The binder covers a patch of SH3 domain-binding glutamic acid-rich-like protein where two loops meet the start of a helix. Aromatic and aliphatic side chains lie there among polar backbone groups, flanked by arginine and lysine.

The target sequence is: MMLVYFHLRSREHFSLIKKKQQDVVRFLEANKIEFEEVDITMSEEQRQWMYKNIPPEKKPAQGNPLPPQIFNGDRYCGDYDSFFEAKESNTVYSFLGLKPRLASKVGKS

The starting binder is an antibody Fv: VH: QVQLVQSGAEVKKPGASVKVSCKAFGYTFSEYPMHWVRQAPGQGLEWVGWISDDGFYVRYAQKFQGRVTMTRDTSISTAYMELSRLRSDDTAVYYCARGNSDLEDGFDSWGQGTMVTVSS VL: DIQMTQSPSSVSASVGDRVTIACQASQYISDYLNWYQQRPGKAPQLLIYAADNLASGVPSRFSGSGSGTDFTLTINSLQPEDFATYYCQQPDVNSFTFGGGTKLEIK

Predicted starting complex, target first:
């Protein structure tokens, strides 16, 4: 399955959205997790797919869901807030639907 | 020089709707989000919501959800805020303001304000 | 939503005085804090962004400080045009919450 990251293009005009998108990308890159970026301002088809594939209970009461939105294939992983919570609780690999990376072995022969 | 020019004062009865316009000059309208902020007489500032640069995204403060709609028309560089089912406590000056992500989403240009009065 | 509490609600001061205005967030907001000045009968104007950066054209007698939850706006050597109401704001995309304001009046 392919990790897909939905975002706004580099000229996004909200500082906090930019910072949230950057935080996701930095984490994925630092952990060598392969992902595809999708700029939903460039494609009505991609925007519609994203909207249809977010579970109804996860959609905002108003307007379109804000980036970033994270999928693993067809599986919705979550938005930035759920990604941040997963980082704080050390469950980000489970959140992404990936196997945990190998723990460092310390103090062995 | 950036300038935001709003429509004129409105007097409405409870239950009616109002639509305030905000025409932008002096910058590329399609590159900046627009915010709406209101101020009741003698009171502080209250954020109403924003619409993204291309109109694709909107967010409204919880107290306005279901009563406010924000739109924009890039062809005439104009943003709109419509507030429905008006109540007397909606009486306020309504400002449009341009957000700027280079200034930590600060509102770096404001319209002159539109007084909306709701009275029976 | 993040609540923003300003203090004092009003302050009286003389030209030449130093004035300090406080703003407190209900949760950690790093340096995501903006300040606005509103002169009587006028629209607000951006004064400071990201806690301590002066907006274009703002005199150096204004300064901001703070991080996390506690922020301060300081005006050194108060001028007649500084008598206004000051608002802090946290710029979260789901709620751009303003503080209640601090009215600065001439003594």

Numbering is sequential along each chain. Binder residues are labelled heavy or light, and all others belong to the target. The structures and binding effects described here are a prediction model's presumably reasonable guesses, not measurements.

The starting design serves as the reference until a candidate improves on it. Its heavy CDR-H2 lies along the Gln62 to Pro67 loop, while heavy CDR-H3 and the light chain meet the stretch from His13 to Lys19.

The first candidate, heavy D53E/F56V/E104R, is a far poorer predicted binder. In the reference, these positions respectively hydrogen-bond to His13, rest against Ile40 and Arg47, and pair with Lys19. Reversing the charge beside Lys19 is a plausible liability, but the new pose is unreliable and the three effects cannot be separated.

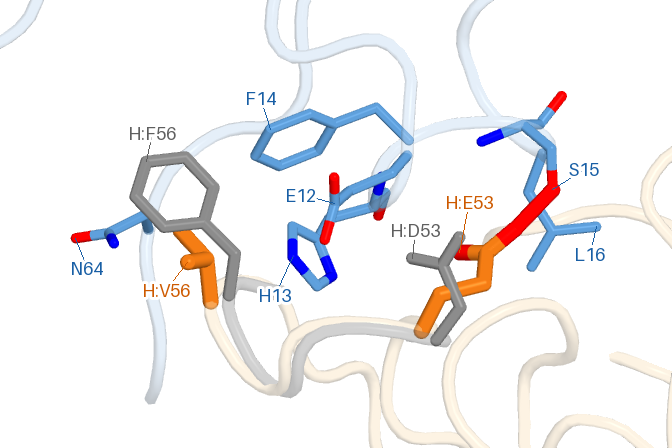
Heavy D53E/F56V near target His13, Phe14 and Asn64, with the old binder laid onto the new pose, old side chains gray, new ones orange and target residues blue. The close-ups each come from a single predicted structure, whose polar contacts are dashed; the description keeps to bonds found in a majority of the models.

Heavy P33I/V58T/E104D leaves predicted affinity about the same. Heavy Ile33 still meets Phe14, heavy Thr58 stays marginal, and heavy Asp104 keeps both the Ser15 hydrogen bond and the Lys19 salt bridge. A shorter acid apparently suffices here, but the reference stands.

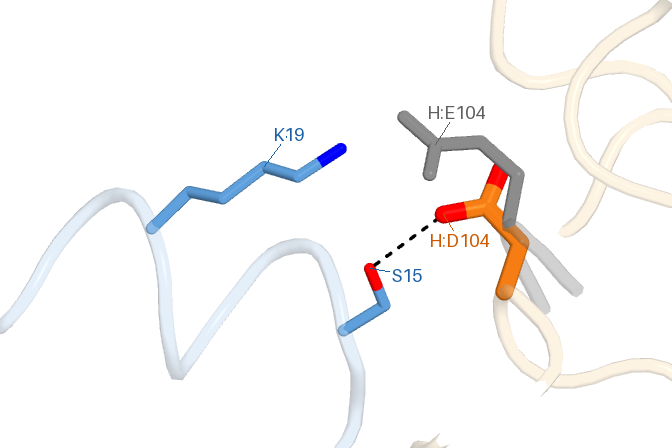
Heavy E104D with target Ser15 and Lys19.

Heavy S52D is computed to be favorable. This CDR-H2 serine has no steady partner, whereas the aspartate forms a salt bridge with Arg9. Heavy Asp54 also pairs with Arg47, and heavy Tyr57 hydrogen-bonds to the Pro65 backbone. Better charge complementarity probably explains the gain, and the candidate becomes the reference.

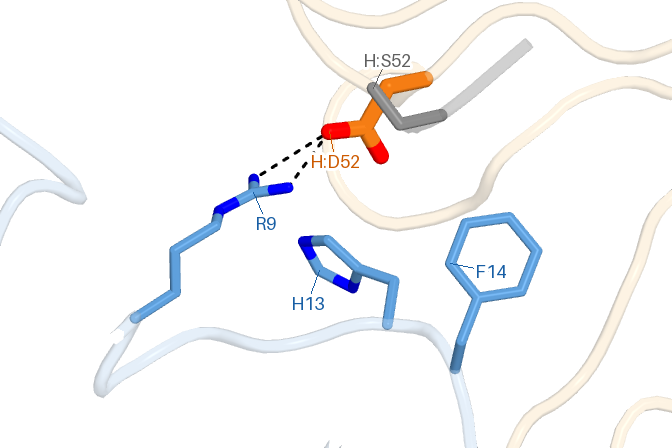
Heavy S52D with target Arg9, His13 and Phe14.

Heavy W50M is predicted to be severely damaging. The tryptophan lies against both Phe14 and Leu66, and with methionine the complex cannot be modelled confidently. A slim, flexible chain presumably cannot replace a broad ring spanning two loops.

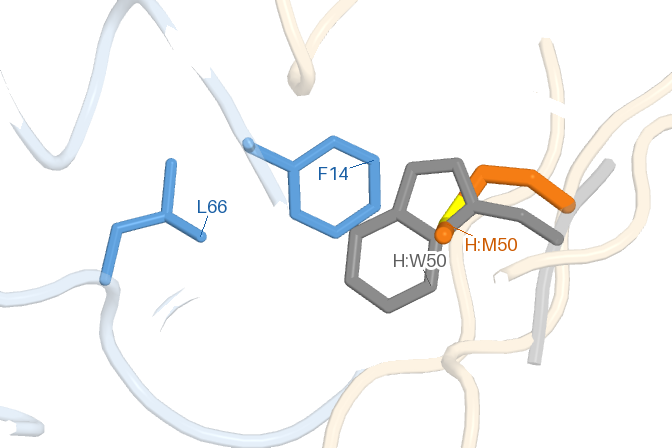
Heavy W50M with target Phe14 and Leu66.

With heavy S30T, predicted affinity is much higher. The CDR-H1 serine has no steady contact and the threonine only grazes His13, so the benefit may be indirect. Heavy Asp52 takes over the His13 hydrogen bond from heavy Asp53, which replaces heavy Asp54 as the partner of Arg47. The edit joins heavy S52D in the reference.

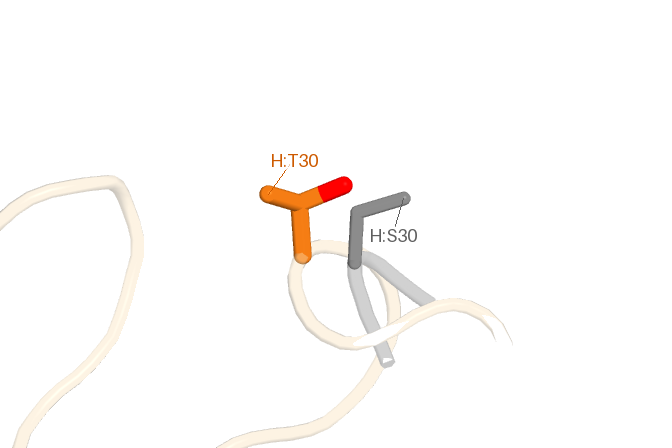
Heavy S30T, with no target residue close enough to draw.

Heavy D53S is expected to hurt. The aspartate now forms salt bridges with Arg9 and Arg47, while serine merely brushes His13. Losing the charge between two arginines is the likely cost in this arrangement.

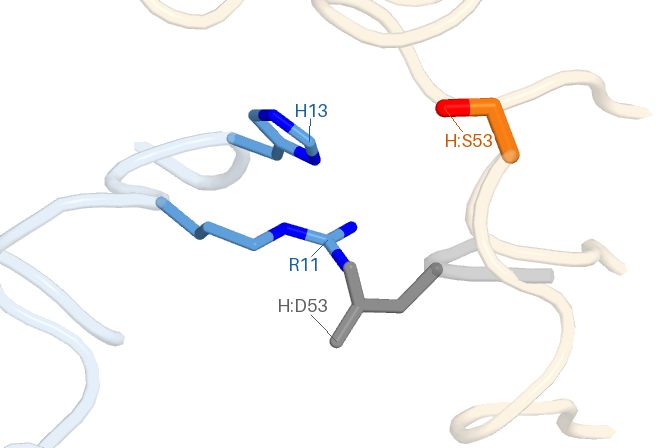
Heavy D53S near target Arg11 and His13, with the old binder laid onto the new pose.

Heavy D52S gives a far poorer predicted binder. The restored serine gives up the Arg9 salt bridge and the His13 hydrogen bond. Heavy Asp53 returns to His13 and leaves Arg47, suggesting that heavy Asp52 also organizes its neighbor's contacts.

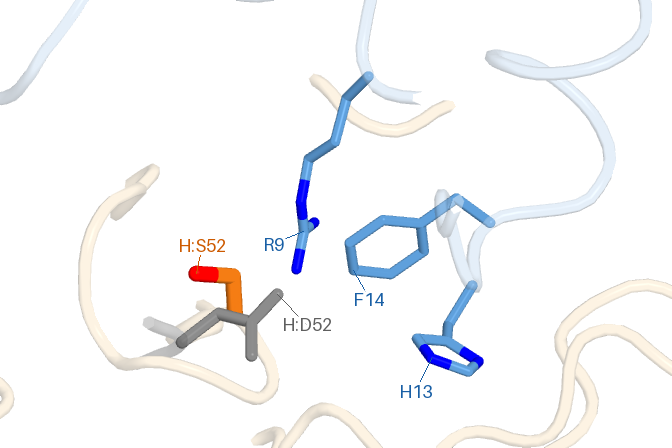
Heavy D52S with target Arg9, His13 and Phe14.

Heavy P33A/Y57N/E104Y is computed to be unfavorable. Heavy Ala33 keeps Phe14 but loses His13, and heavy Asn57 exchanges contacts with Arg9, Leu66 and Pro67 for a hydrogen bond to the Asn64 backbone. Heavy Tyr104 forfeits the bonds to Ser15 and Lys19, a plausible cause that this candidate does not isolate.

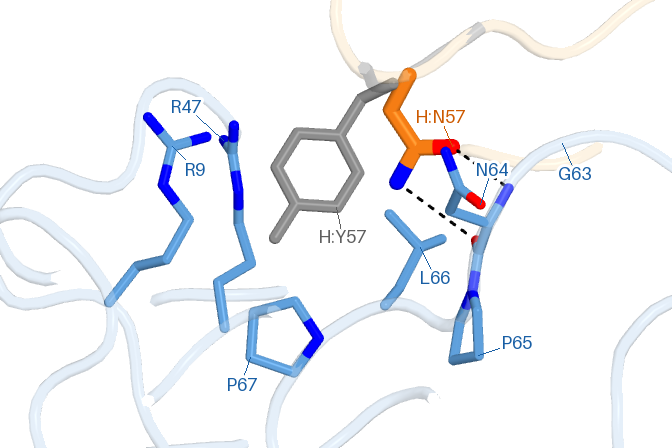
Heavy Y57N with target Arg9, Asn64, Leu66 and Pro67.

Heavy G55S/Y57N with light P91L is predicted to be advantageous. Heavy Ser55, like the glycine, finds no steady partner, and heavy Asn57 again bonds to the Asn64 backbone. In CDR-L3, light Leu91 settles against Leu16, which proline scarcely reaches, and light Val93 shifts from Phe14 toward Leu16 and Leu66. Fuller hydrophobic cover may outweigh the loss of the salt bridge between heavy Asp53 and Arg47, though no single edit can be credited. All three enter the reference.

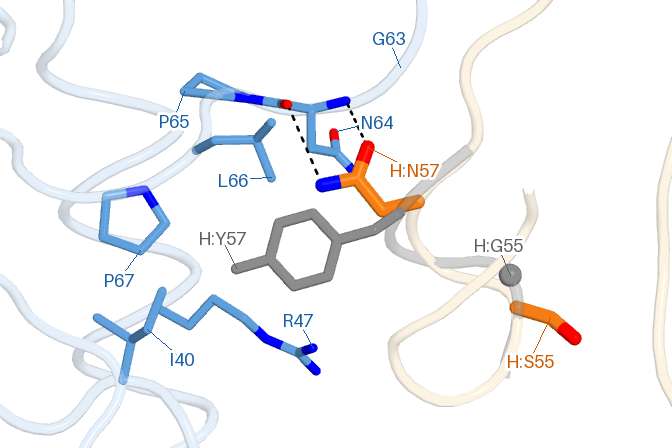
Heavy G55S/Y57N with target Arg47, Asn64 and Leu66.

Predicted affinity is much lower with heavy E104Y alone. Tyrosine can hydrogen-bond to Lys19, but the glutamate's salt bridge and Ser15 hydrogen bond disappear, and light Leu91 and light Val93 lose contact with Leu16. This CDR-H3 site appears to need a negative charge.

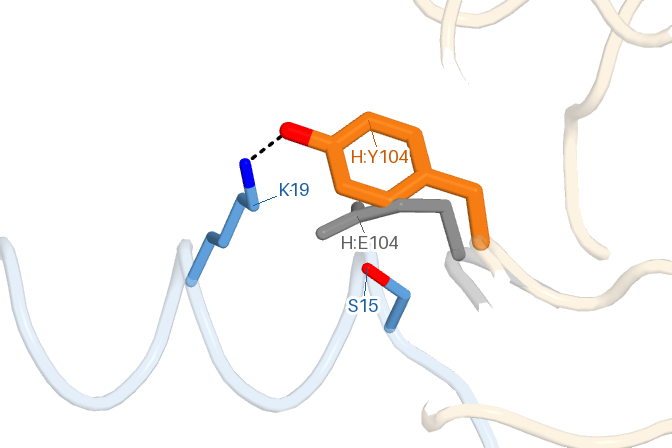
Heavy E104Y with target Ser15 and Lys19.

Light V93G is expected to hurt badly. Valine nestles among Leu16, Ile17 and Leu66, whereas glycine only skims the two leucines. Leu16 also loses its contact with light Leu91 and its backbone hydrogen bond to heavy Asp105, so removing the side chain seems to loosen the whole patch.

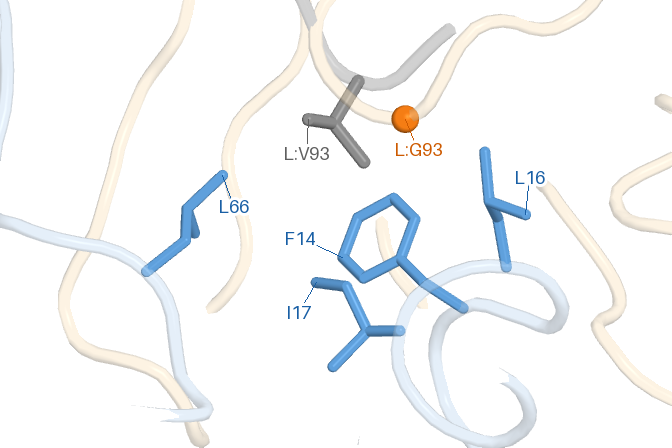
Light V93G with target Leu16, Ile17 and Leu66.

Heavy N100L with light Y32R/V93N is computed to be strongly unfavorable. Heavy Asn100 has no steady contact, but light Tyr32 lies against Leu16 and Lys19, and light Val93 occupies a nonpolar site. A positive charge near lysine and an amide among hydrocarbons could both be costly, although the new pose is too uncertain to tell.

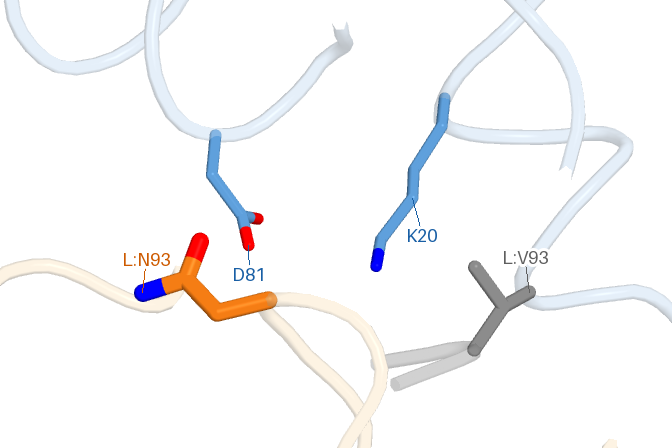
Light V93N near target Lys20 and Asp81, with the old binder laid onto the new pose.

Heavy W50I makes a far poorer predicted binder. Isoleucine holds neither Phe14 nor Leu66, and heavy Asn57 stops resting against Asn64. As with methionine, hydrophobic character seems insufficient without the reach of the indole ring.

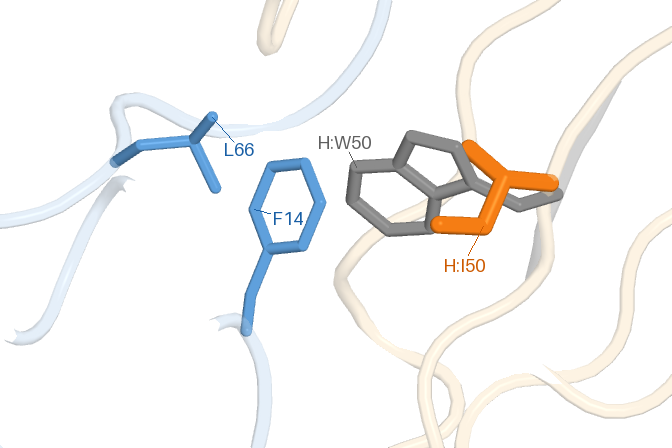
Heavy W50I with target Phe14 and Leu66.

Heavy N57R is predicted to be tolerated, without clear gain. Arginine trades the Asn64 contacts for a salt bridge with Glu12 and contact with Leu66, but also sits against the like-charged Arg9. These effects may cancel, and the reference keeps asparagine.

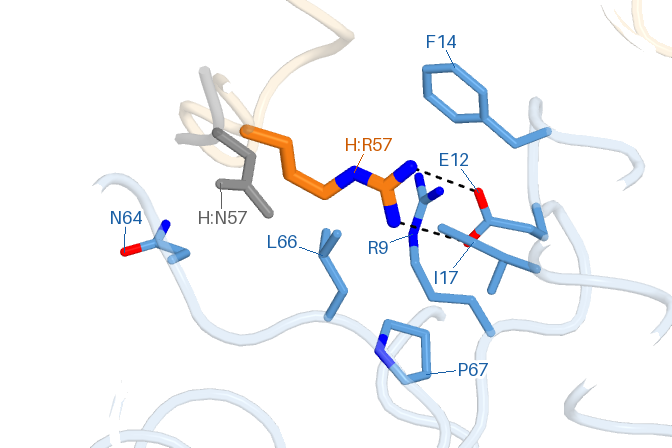
Heavy N57R with target Arg9, Glu12, Asn64 and Leu66.

Heavy S101L is computed to be roughly neutral. Leucine meets His13, Phe14 and Ser15 just as serine does. The extra bulk finds no new partner, which may explain the indifference, and the edit is not carried forward.

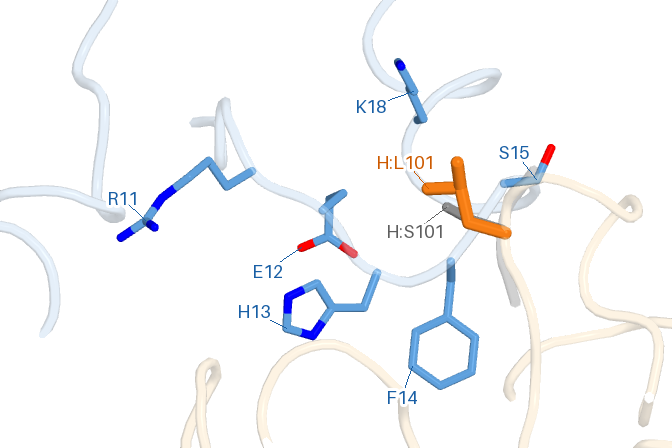
Heavy S101L with target His13, Phe14 and Ser15.

Heavy W50V/E104Q with light V93Q is predicted to be highly damaging. The edits remove the ring against Phe14 and Leu66, neutralize the partner of Lys19, and make the contact with Leu16 and Ile17 polar. Any of these could contribute, and no dependable pose emerges to distinguish them.

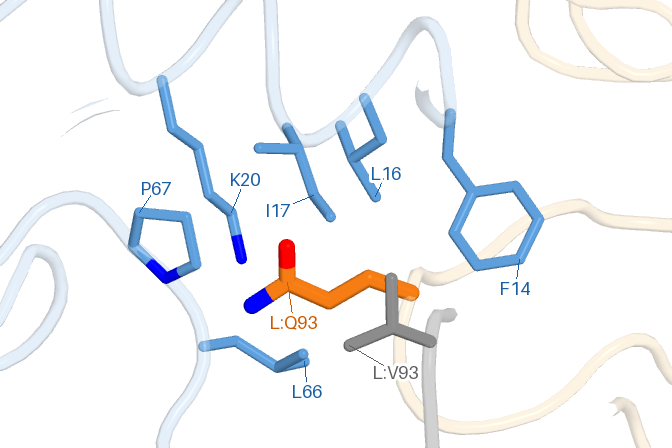
Light V93Q with target Leu16, Ile17 and Leu66.

With heavy D53G, predicted affinity is essentially unchanged, and the reference stays. The aspartate has no steady contact in this reference, and glycine only grazes His13. The earlier serine edit at this position removes two salt bridges, so the value of the acid seems to depend on its surroundings.

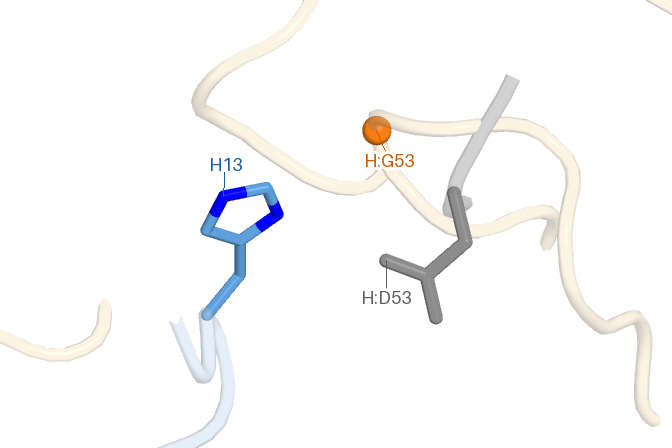
Heavy D53G near target His13, with the old binder laid onto the new pose.

The best design overall carries heavy S30T/S52D/G55S/Y57N and light P91L. It is a far better predicted binder than the start, and its interface is modelled with confidence.

Its sequence is: VH: QVQLVQSGAEVKKPGASVKVSCKAFGYTFTEYPMHWVRQAPGQGLEWVGWIDDDSFNVRYAQKFQGRVTMTRDTSISTAYMELSRLRSDDTAVYYCARGNSDLEDGFDSWGQGTMVTVSS VL: DIQMTQSPSSVSASVGDRVTIACQASQYISDYLNWYQQRPGKAPQLLIYAADNLASGVPSRFSGSGSGTDFTLTINSLQPEDFATYYCQQLDVNSFTFGGGTKLEIK

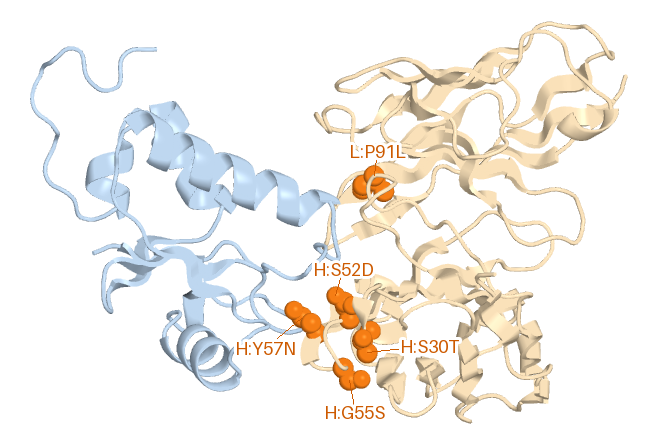
The whole final complex, with the target pale blue, the binder pale orange and side chains that differ from the start as orange spheres.

The predictions favor a binder that covers this target's hydrophobic center and answers the charges around it. The center calls for tryptophan at heavy 50, spanning Phe14 and Leu66, and a nonpolar side chain such as valine at light 93, against Leu16, Ile17 and Leu66. The edges call for an acid at heavy 104, facing Ser15 and Lys19, and aspartate at heavy 52, beside His13 and in some designs paired with Arg9. Threonine is favored at heavy 30, probably indirectly. Light Leu91 on Leu16 and heavy Asn57 on the Asn64 backbone are supported only as a set with heavy Ser55.

There is modelled latitude for arginine at heavy 57, leucine at heavy 101 and, once its salt bridges are gone, glycine at heavy 53. The changes to avoid are shrinking heavy Trp50, stripping the side chain from light Val93, and removing the negative charge at heavy 52 or heavy 104.